# Editing a minibinder against an A-adding tRNA nucleotidyltransferase

The target was the A-adding tRNA nucleotidyltransferase from Chloroflexota, possibly a single domain of it.

Target sequence: MLVKEIMQSLVFTIPPEATLRQAAELMLEQGINGMPVVDNQGHVVGVIGLKDILRAPMPSLIRATVSRLTSEMDIAKYLDATQVGRVMATTVFSVKEDDPLMTAVAIMVNEGLHPLPVLRDENLVGVVSRADAVRAILESRSESTK

Starting binder: MRIRRARITAPGEPPLNYVLTVDENGIMIARGDGLVFRKKPRDPNPSEEDLRAAMARVARALNLDGRWEFLDA

All structures and binding outcomes described here were computed, not measured.

## The strand pairing and its surroundings

Step 1 applied V36E+R38Q+R57Q to the starting binder, the first template, and predicted affinity fell. In the template, V36 and R38 of the binder's fourth strand paired backbone to backbone with target S94 and V92, while R57 on the binder's helix formed a salt bridge with target E111. The variant could not be placed reliably. Losing two arginines and adding an acid may have suited the nearby target glutamates poorly.

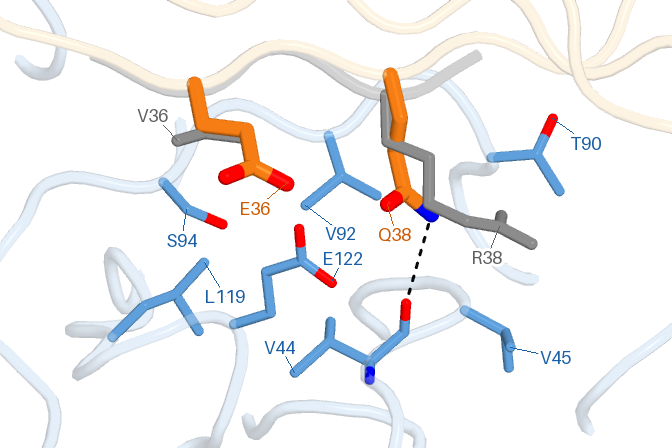
R38Q and V36E near target V45, V92, S94 and L119, with old side chains gray, new ones orange and target residues blue. These views use one predicted model apiece and draw its polar contacts as dashes; only those that persist from model to model count as bonds in the text.

With I29R+L64P in step 2, the modelled interaction got stronger, and this design became the template. Binder position 29, in the third strand, made no lasting target contact before or after. The new loop proline rested against target N110, and binder V36 gained contact with target K96. Proline may have steadied the loop, although neither edit was tested alone.

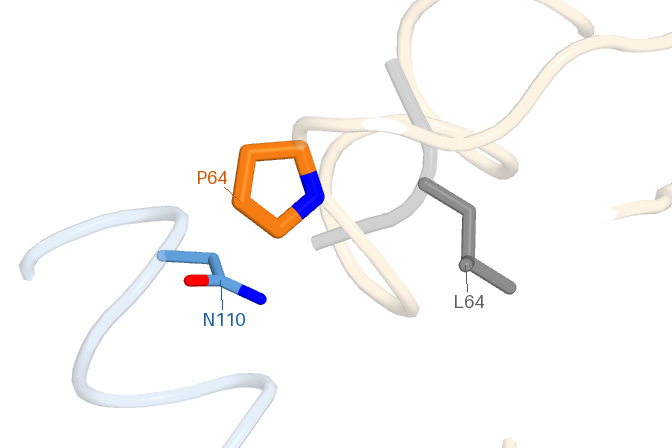
L64P beside target N110, with the old binder laid onto the new pose.

Step 3, R31Q+V36Y+V58A, lowered predicted affinity sharply and left no dependable pose. Binder R31 had formed a salt bridge with target E122, V36 had lain against target K96 and L119, and V58 had grazed target F93. The lost charge or a crowded tyrosine could have been responsible.

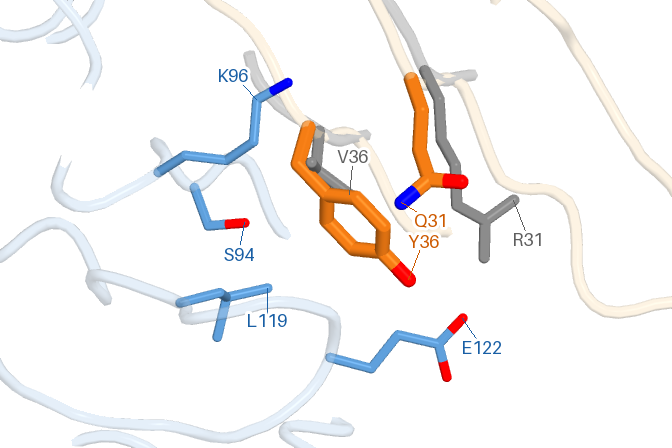
V36Y and R31Q near target S94, K96, L119 and E122.

Step 4 made the single edit A6V, and predicted affinity rose, so it was carried forward. This position in the binder's first strand had no stable target contact with either residue. Elsewhere, binder R60 lost a salt bridge to target E111, and binder P64 eased away from target N110. The contacts did not explain the gain; valine's preference for strands may have helped the fold.

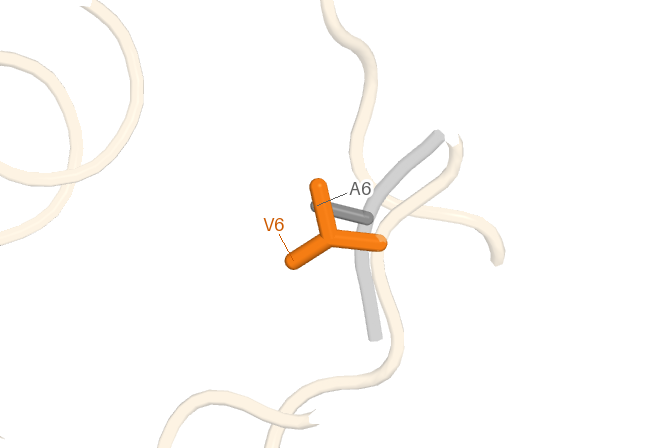
A6V, with no target residue close enough to be drawn.

After R31K+F37Y+R38K in step 5, the modelled interaction was much weaker. Binder K31 kept the salt bridge to target E122, and Y37 still covered target T91 and F93. However, binder K38 hydrogen-bonded to the backbone of target V44, giving up arginine's bond and packing with target V45. Binder K40 also lost its backbone bond to target T90, suggesting that even these conservative edits frayed the pairing.

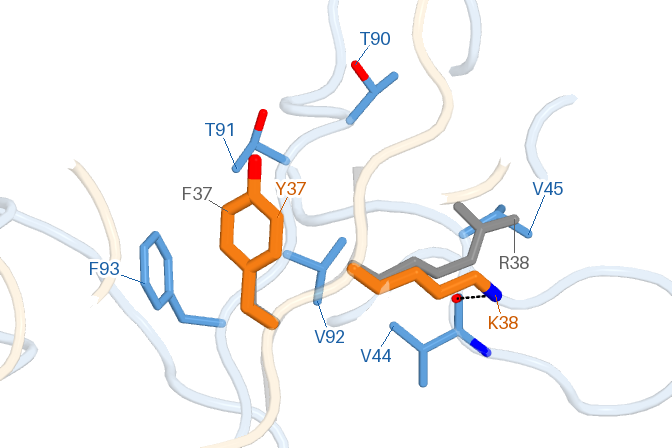
R38K and F37Y near target V44, V45, T91 and F93.

## Around target F93 and along the strand

Step 6, L35Y+F37N, gave a design expected to be a far weaker binder, with no trustworthy pose. Binder L35, in the loop before the fourth strand, had touched target F93 and I107, while F37 had met target T91 and F93. Small, polar asparagine probably covered this hydrophobic patch poorly, though the tyrosine may also have interfered.

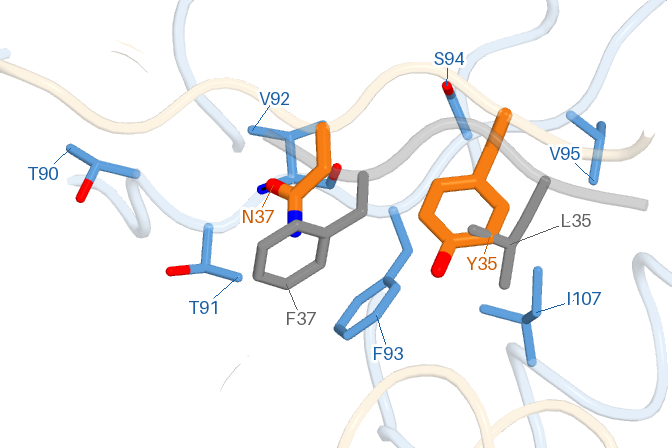
L35Y and F37N near target T91, F93 and I107.

Step 7 introduced R57D+P64H, and predicted affinity fell. Binder R57 had leaned on target F93 and paired with target E111; aspartate only brushed the ring and carried the same charge as the glutamate. Binder H64 lost proline's faint contact with target N110. Binder R60 regained its bridge to target E111, apparently without making up the difference.

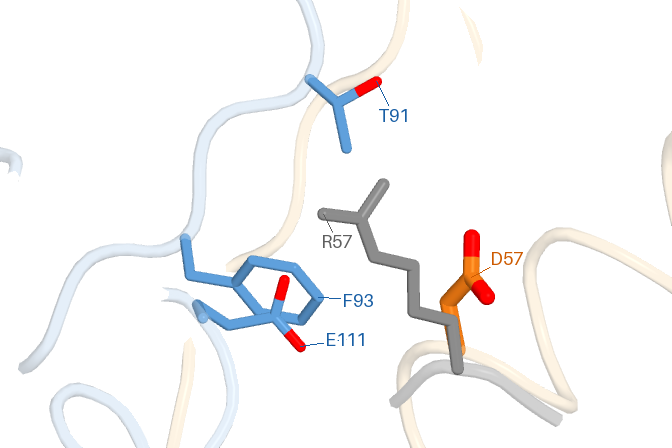
R57D near target T91, F93 and E111.

V58F alone, in step 8, greatly weakened the modelled interaction. The valine on the binder's helix had only just reached target F93, and the variant had no reliable placement. A ring might have extended that contact, but perhaps it lacked room among the side chains of this template.

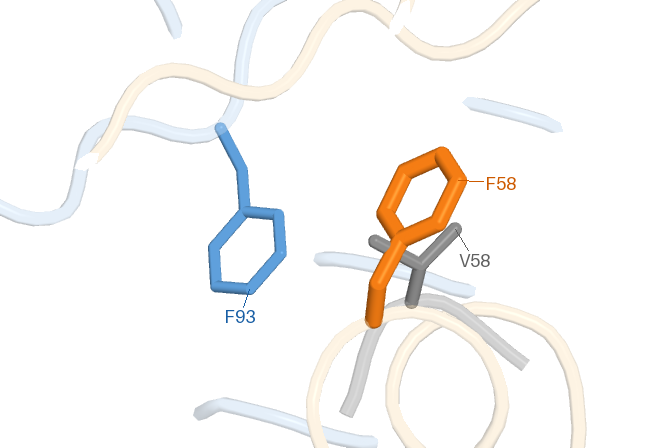
V58F beside target F93.

The R38Y+R57M design of step 9 was expected to be a weaker binder. Its Y38 kept the backbone pairing and lay against target V45 and V92, but lost arginine's hydrogen bond to the V45 backbone. Its M57 touched target T91 and F93 without bridging to target E111. New links from binder K39 to target T91 and binder R60 to target E111 seemingly could not replace the arginines' polar contacts.

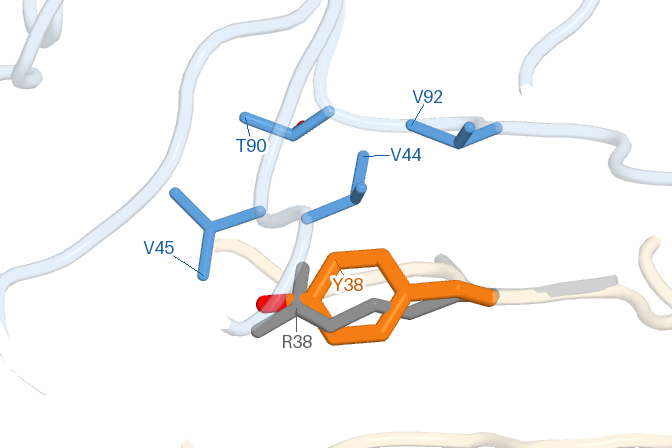
R38Y near target V44, V45, T90 and V92.

Step 10 combined G34F+V36F+R38F, and predicted affinity dropped steeply. Binder G34 had hydrogen-bonded through its backbone to target D99, just ahead of the paired strand holding V36 and R38. No convincing complex emerged. Three added rings may have crowded this stretch, and phenylalanine could not supply arginine's hydrogen bond to target V45.

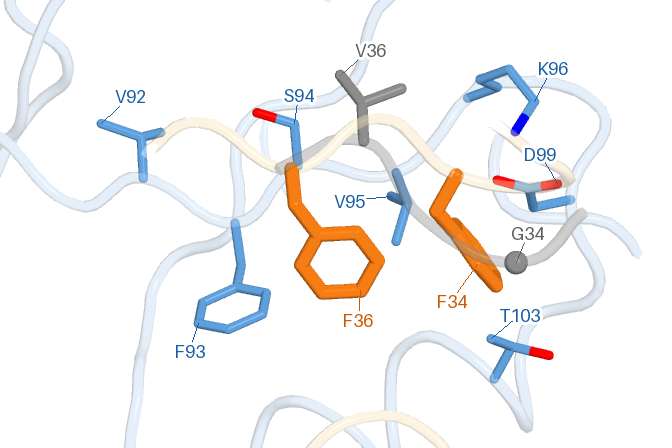
G34F and V36F near target S94, K96 and D99, with the variant laid onto the earlier design's pose.

In step 11, A61H made the modelled interaction far weaker and the pose uncertain. This alanine on the binder's helix had nestled against target F93 and E111, its backbone bonded to target N110. The space was probably too tight for a histidine ring.

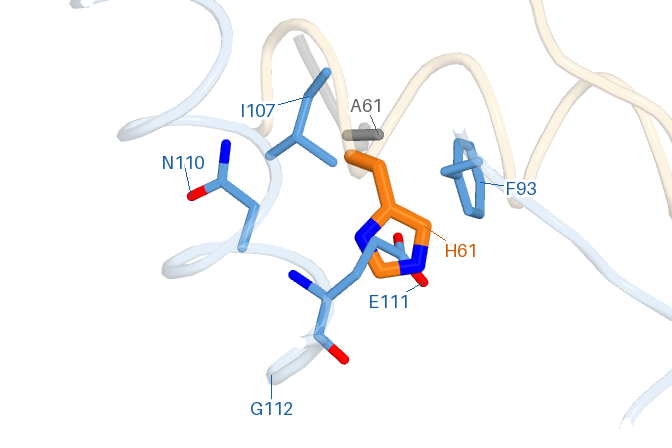
A61H near target F93, N110 and E111, with the variant laid onto the earlier design's pose.

## The target helix at I107 and N110

Step 12 tested L35Q, which brought a large fall in predicted affinity. Glutamine still reached target F93 and I107, and binder V36 added a backbone hydrogen bond to target S94, but binder R60 lost its backbone bond to target N110. Holding a polar amide against hydrophobic side chains was plausibly costly, since it must shed water to sit there.

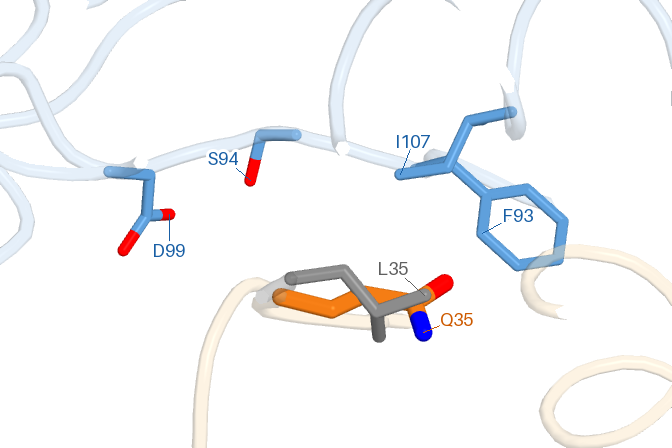
L35Q near target F93, S94, D99 and I107.

L35I+R60Q, in step 13, yielded a much weaker predicted binder whose position was unresolved. Binder L35 had contacted target F93 and I107, and R60 had bonded through its backbone to target N110. Isoleucine is hydrophobic too, but branches nearer the backbone and may have fitted the loop badly. Its effect could not be separated from that of R60Q.

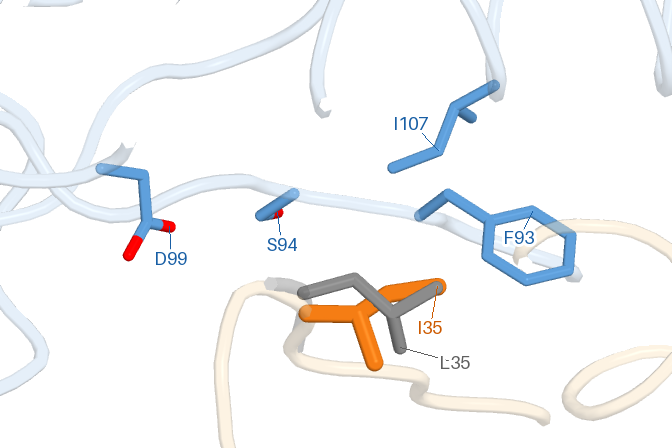
L35I near target F93, S94, D99 and I107.

Step 14 brought R31K+R60Y+N63V, and the modelled interaction weakened. Binder K31 again preserved the bridge to target E122. At target N110, binder Y60 offered packing in place of a backbone hydrogen bond, V63 lost asparagine's slight contact, and P64 settled closer. The missing hydrogen bond was one possible cause.

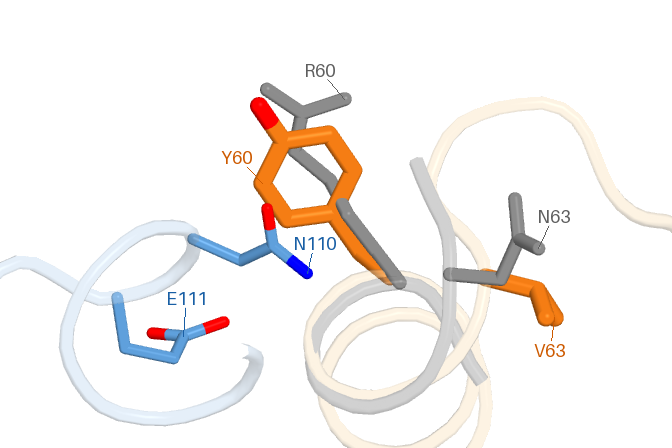
R60Y and N63V near target N110 and E111.

With F37I+N63Y in step 15, predicted affinity fell a long way, and no pose was credible. Binder F37 had covered target T91 and F93, whereas N63 had merely skimmed target N110. Every replacement of F37 had now fared badly, hinting that its ring fitted closely, although each came with other edits.

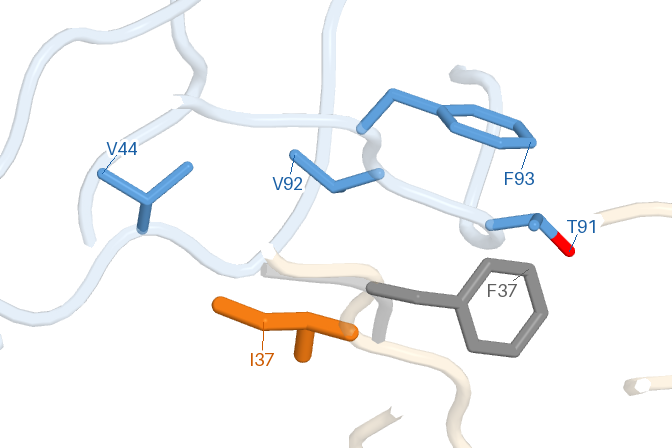
F37I near target V44, T91, V92 and F93.

## The binder's loops and helix

Step 16 joined G34T+L35G+V58F, and predicted affinity rose sharply, making this the new template. Binder T34 hydrogen-bonded to target D99 and T103 and pressed against the latter. Binder G35 gave up leucine's contacts with target F93 and I107 for a backbone bond to target D99. That hydrophobic pair was now met by binder F58 and L62, respectively. Binder D33 also gained a backbone bond to target K96, and V36 packed against target S94.

V58F alone had been very damaging, so its effect depended on context. Plausibly, removing the leucine made room for the ring while freeing the loop to form polar contacts. The gain belonged to the combination.

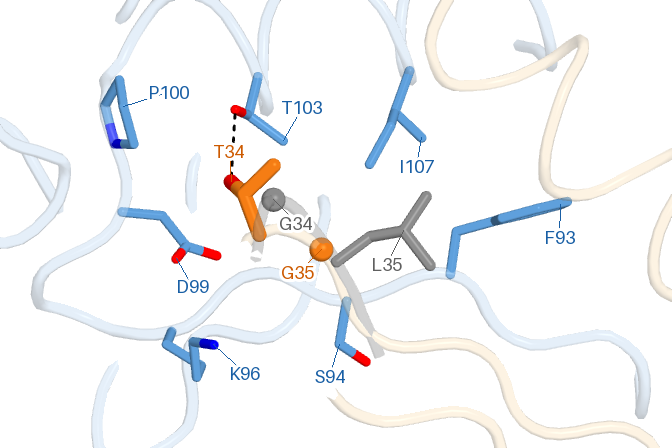
G34T and L35G near target F93, D99, T103 and I107.

Step 17, A61M+L62R, left the modelled interaction much weaker. Binder M61 touched target F93 and I107 rather than F93 and E111, while position 62 shifted from target I107 to T103, A106 and N110. Binder T34 gained packing but lost its hydrogen bond to target D99, and binder R57 lost packing against target T91 and E111. The larger side chains may have disturbed a close fit.

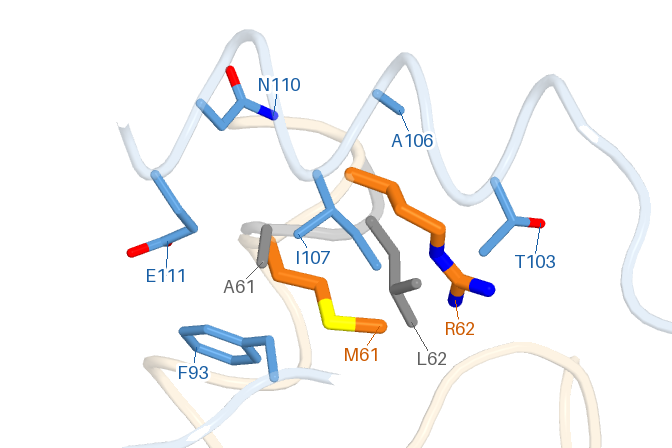
A61M and L62R near target F93, T103, A106 and I107.

G32L+R60Q+A61S, in step 18, produced a design expected to bind far more weakly, without a dependable pose. All three binder positions had made backbone hydrogen bonds, G32 to target K96 and the others to target N110. Leucine may have strained a loop shape that glycine allowed, or serine may have been too polar beside target F93.

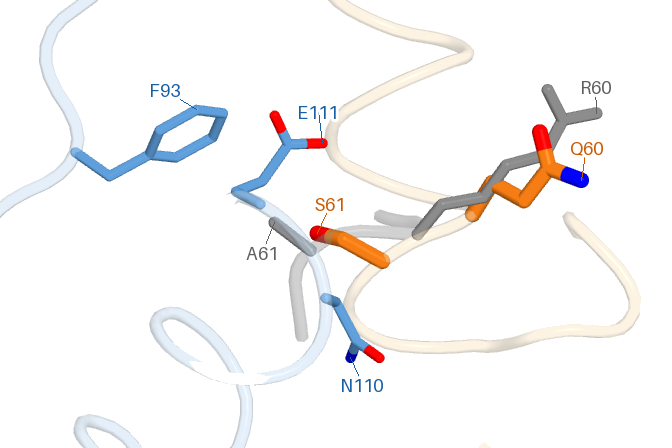
A61S and R60Q near target F93, N110 and E111, with the variant laid onto the earlier design's pose.

Step 19 made K40E+L62S, and predicted affinity fell heavily. Binder E40 kept the backbone bond to target T90, and S62 still touched target I107. Binder K39 exchanged packing for a hydrogen bond at target T91, and binder R60 lost its bond to target N110. Serine probably covered the isoleucine less well than leucine had, though the charge reversal could also have mattered.

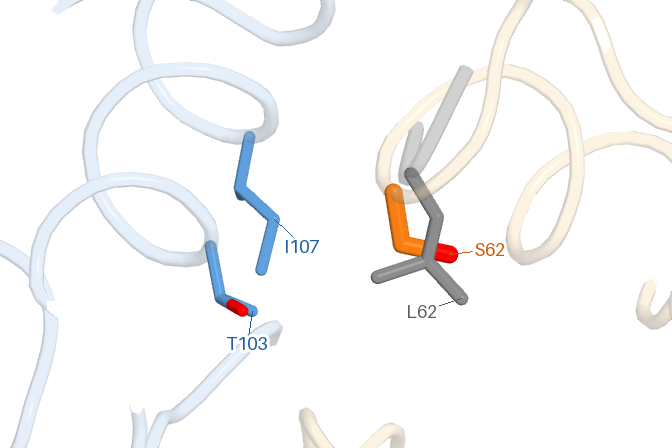
L62S near target T103 and I107.

## What this target wants from a binder

The best design was the template from step 16, carrying A6V+I29R+G34T+L35G+V58F+L64P. Its interface was modelled with confidence, and it was expected to be a much stronger binder than the starting design.

Final binder: MRIRRVRITAPGEPPLNYVLTVDENGIMRARGDTGVFRKKPRDPNPSEEDLRAAMARFARALNPDGRWEFLDA

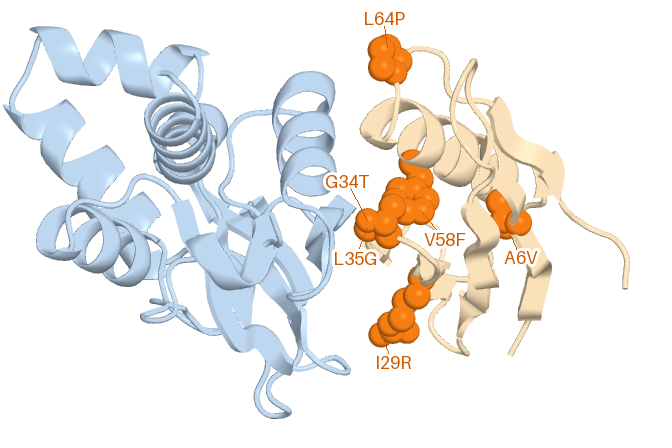
The whole final complex, with the target pale blue, the binder pale orange and side chains that differ from the start as orange spheres.

The predictions favored a binder whose backbone at positions 36, 38 and 40 paired with target S94, V92 and T90. Along that stretch they preferred compact valine at 36, phenylalanine at 37 against target T91 and F93, and arginine at 38 to reach target V45. Positive side chains at binder 31 and 57 complemented target E122 and E111. These preferences were inferred from combined edits.

They also favored hydrophobic cover for target F93 and I107. The best arrangement used binder F58 and L62 with a small A61, together with a T34 and G35 loop in which both residues bonded to target D99 and the threonine also to target T103. They disfavored bulk at binder 61, glutamine at 35, F58 while L35 remained, and combinations that replaced F37, R38 or R57 or put a polar residue at 62.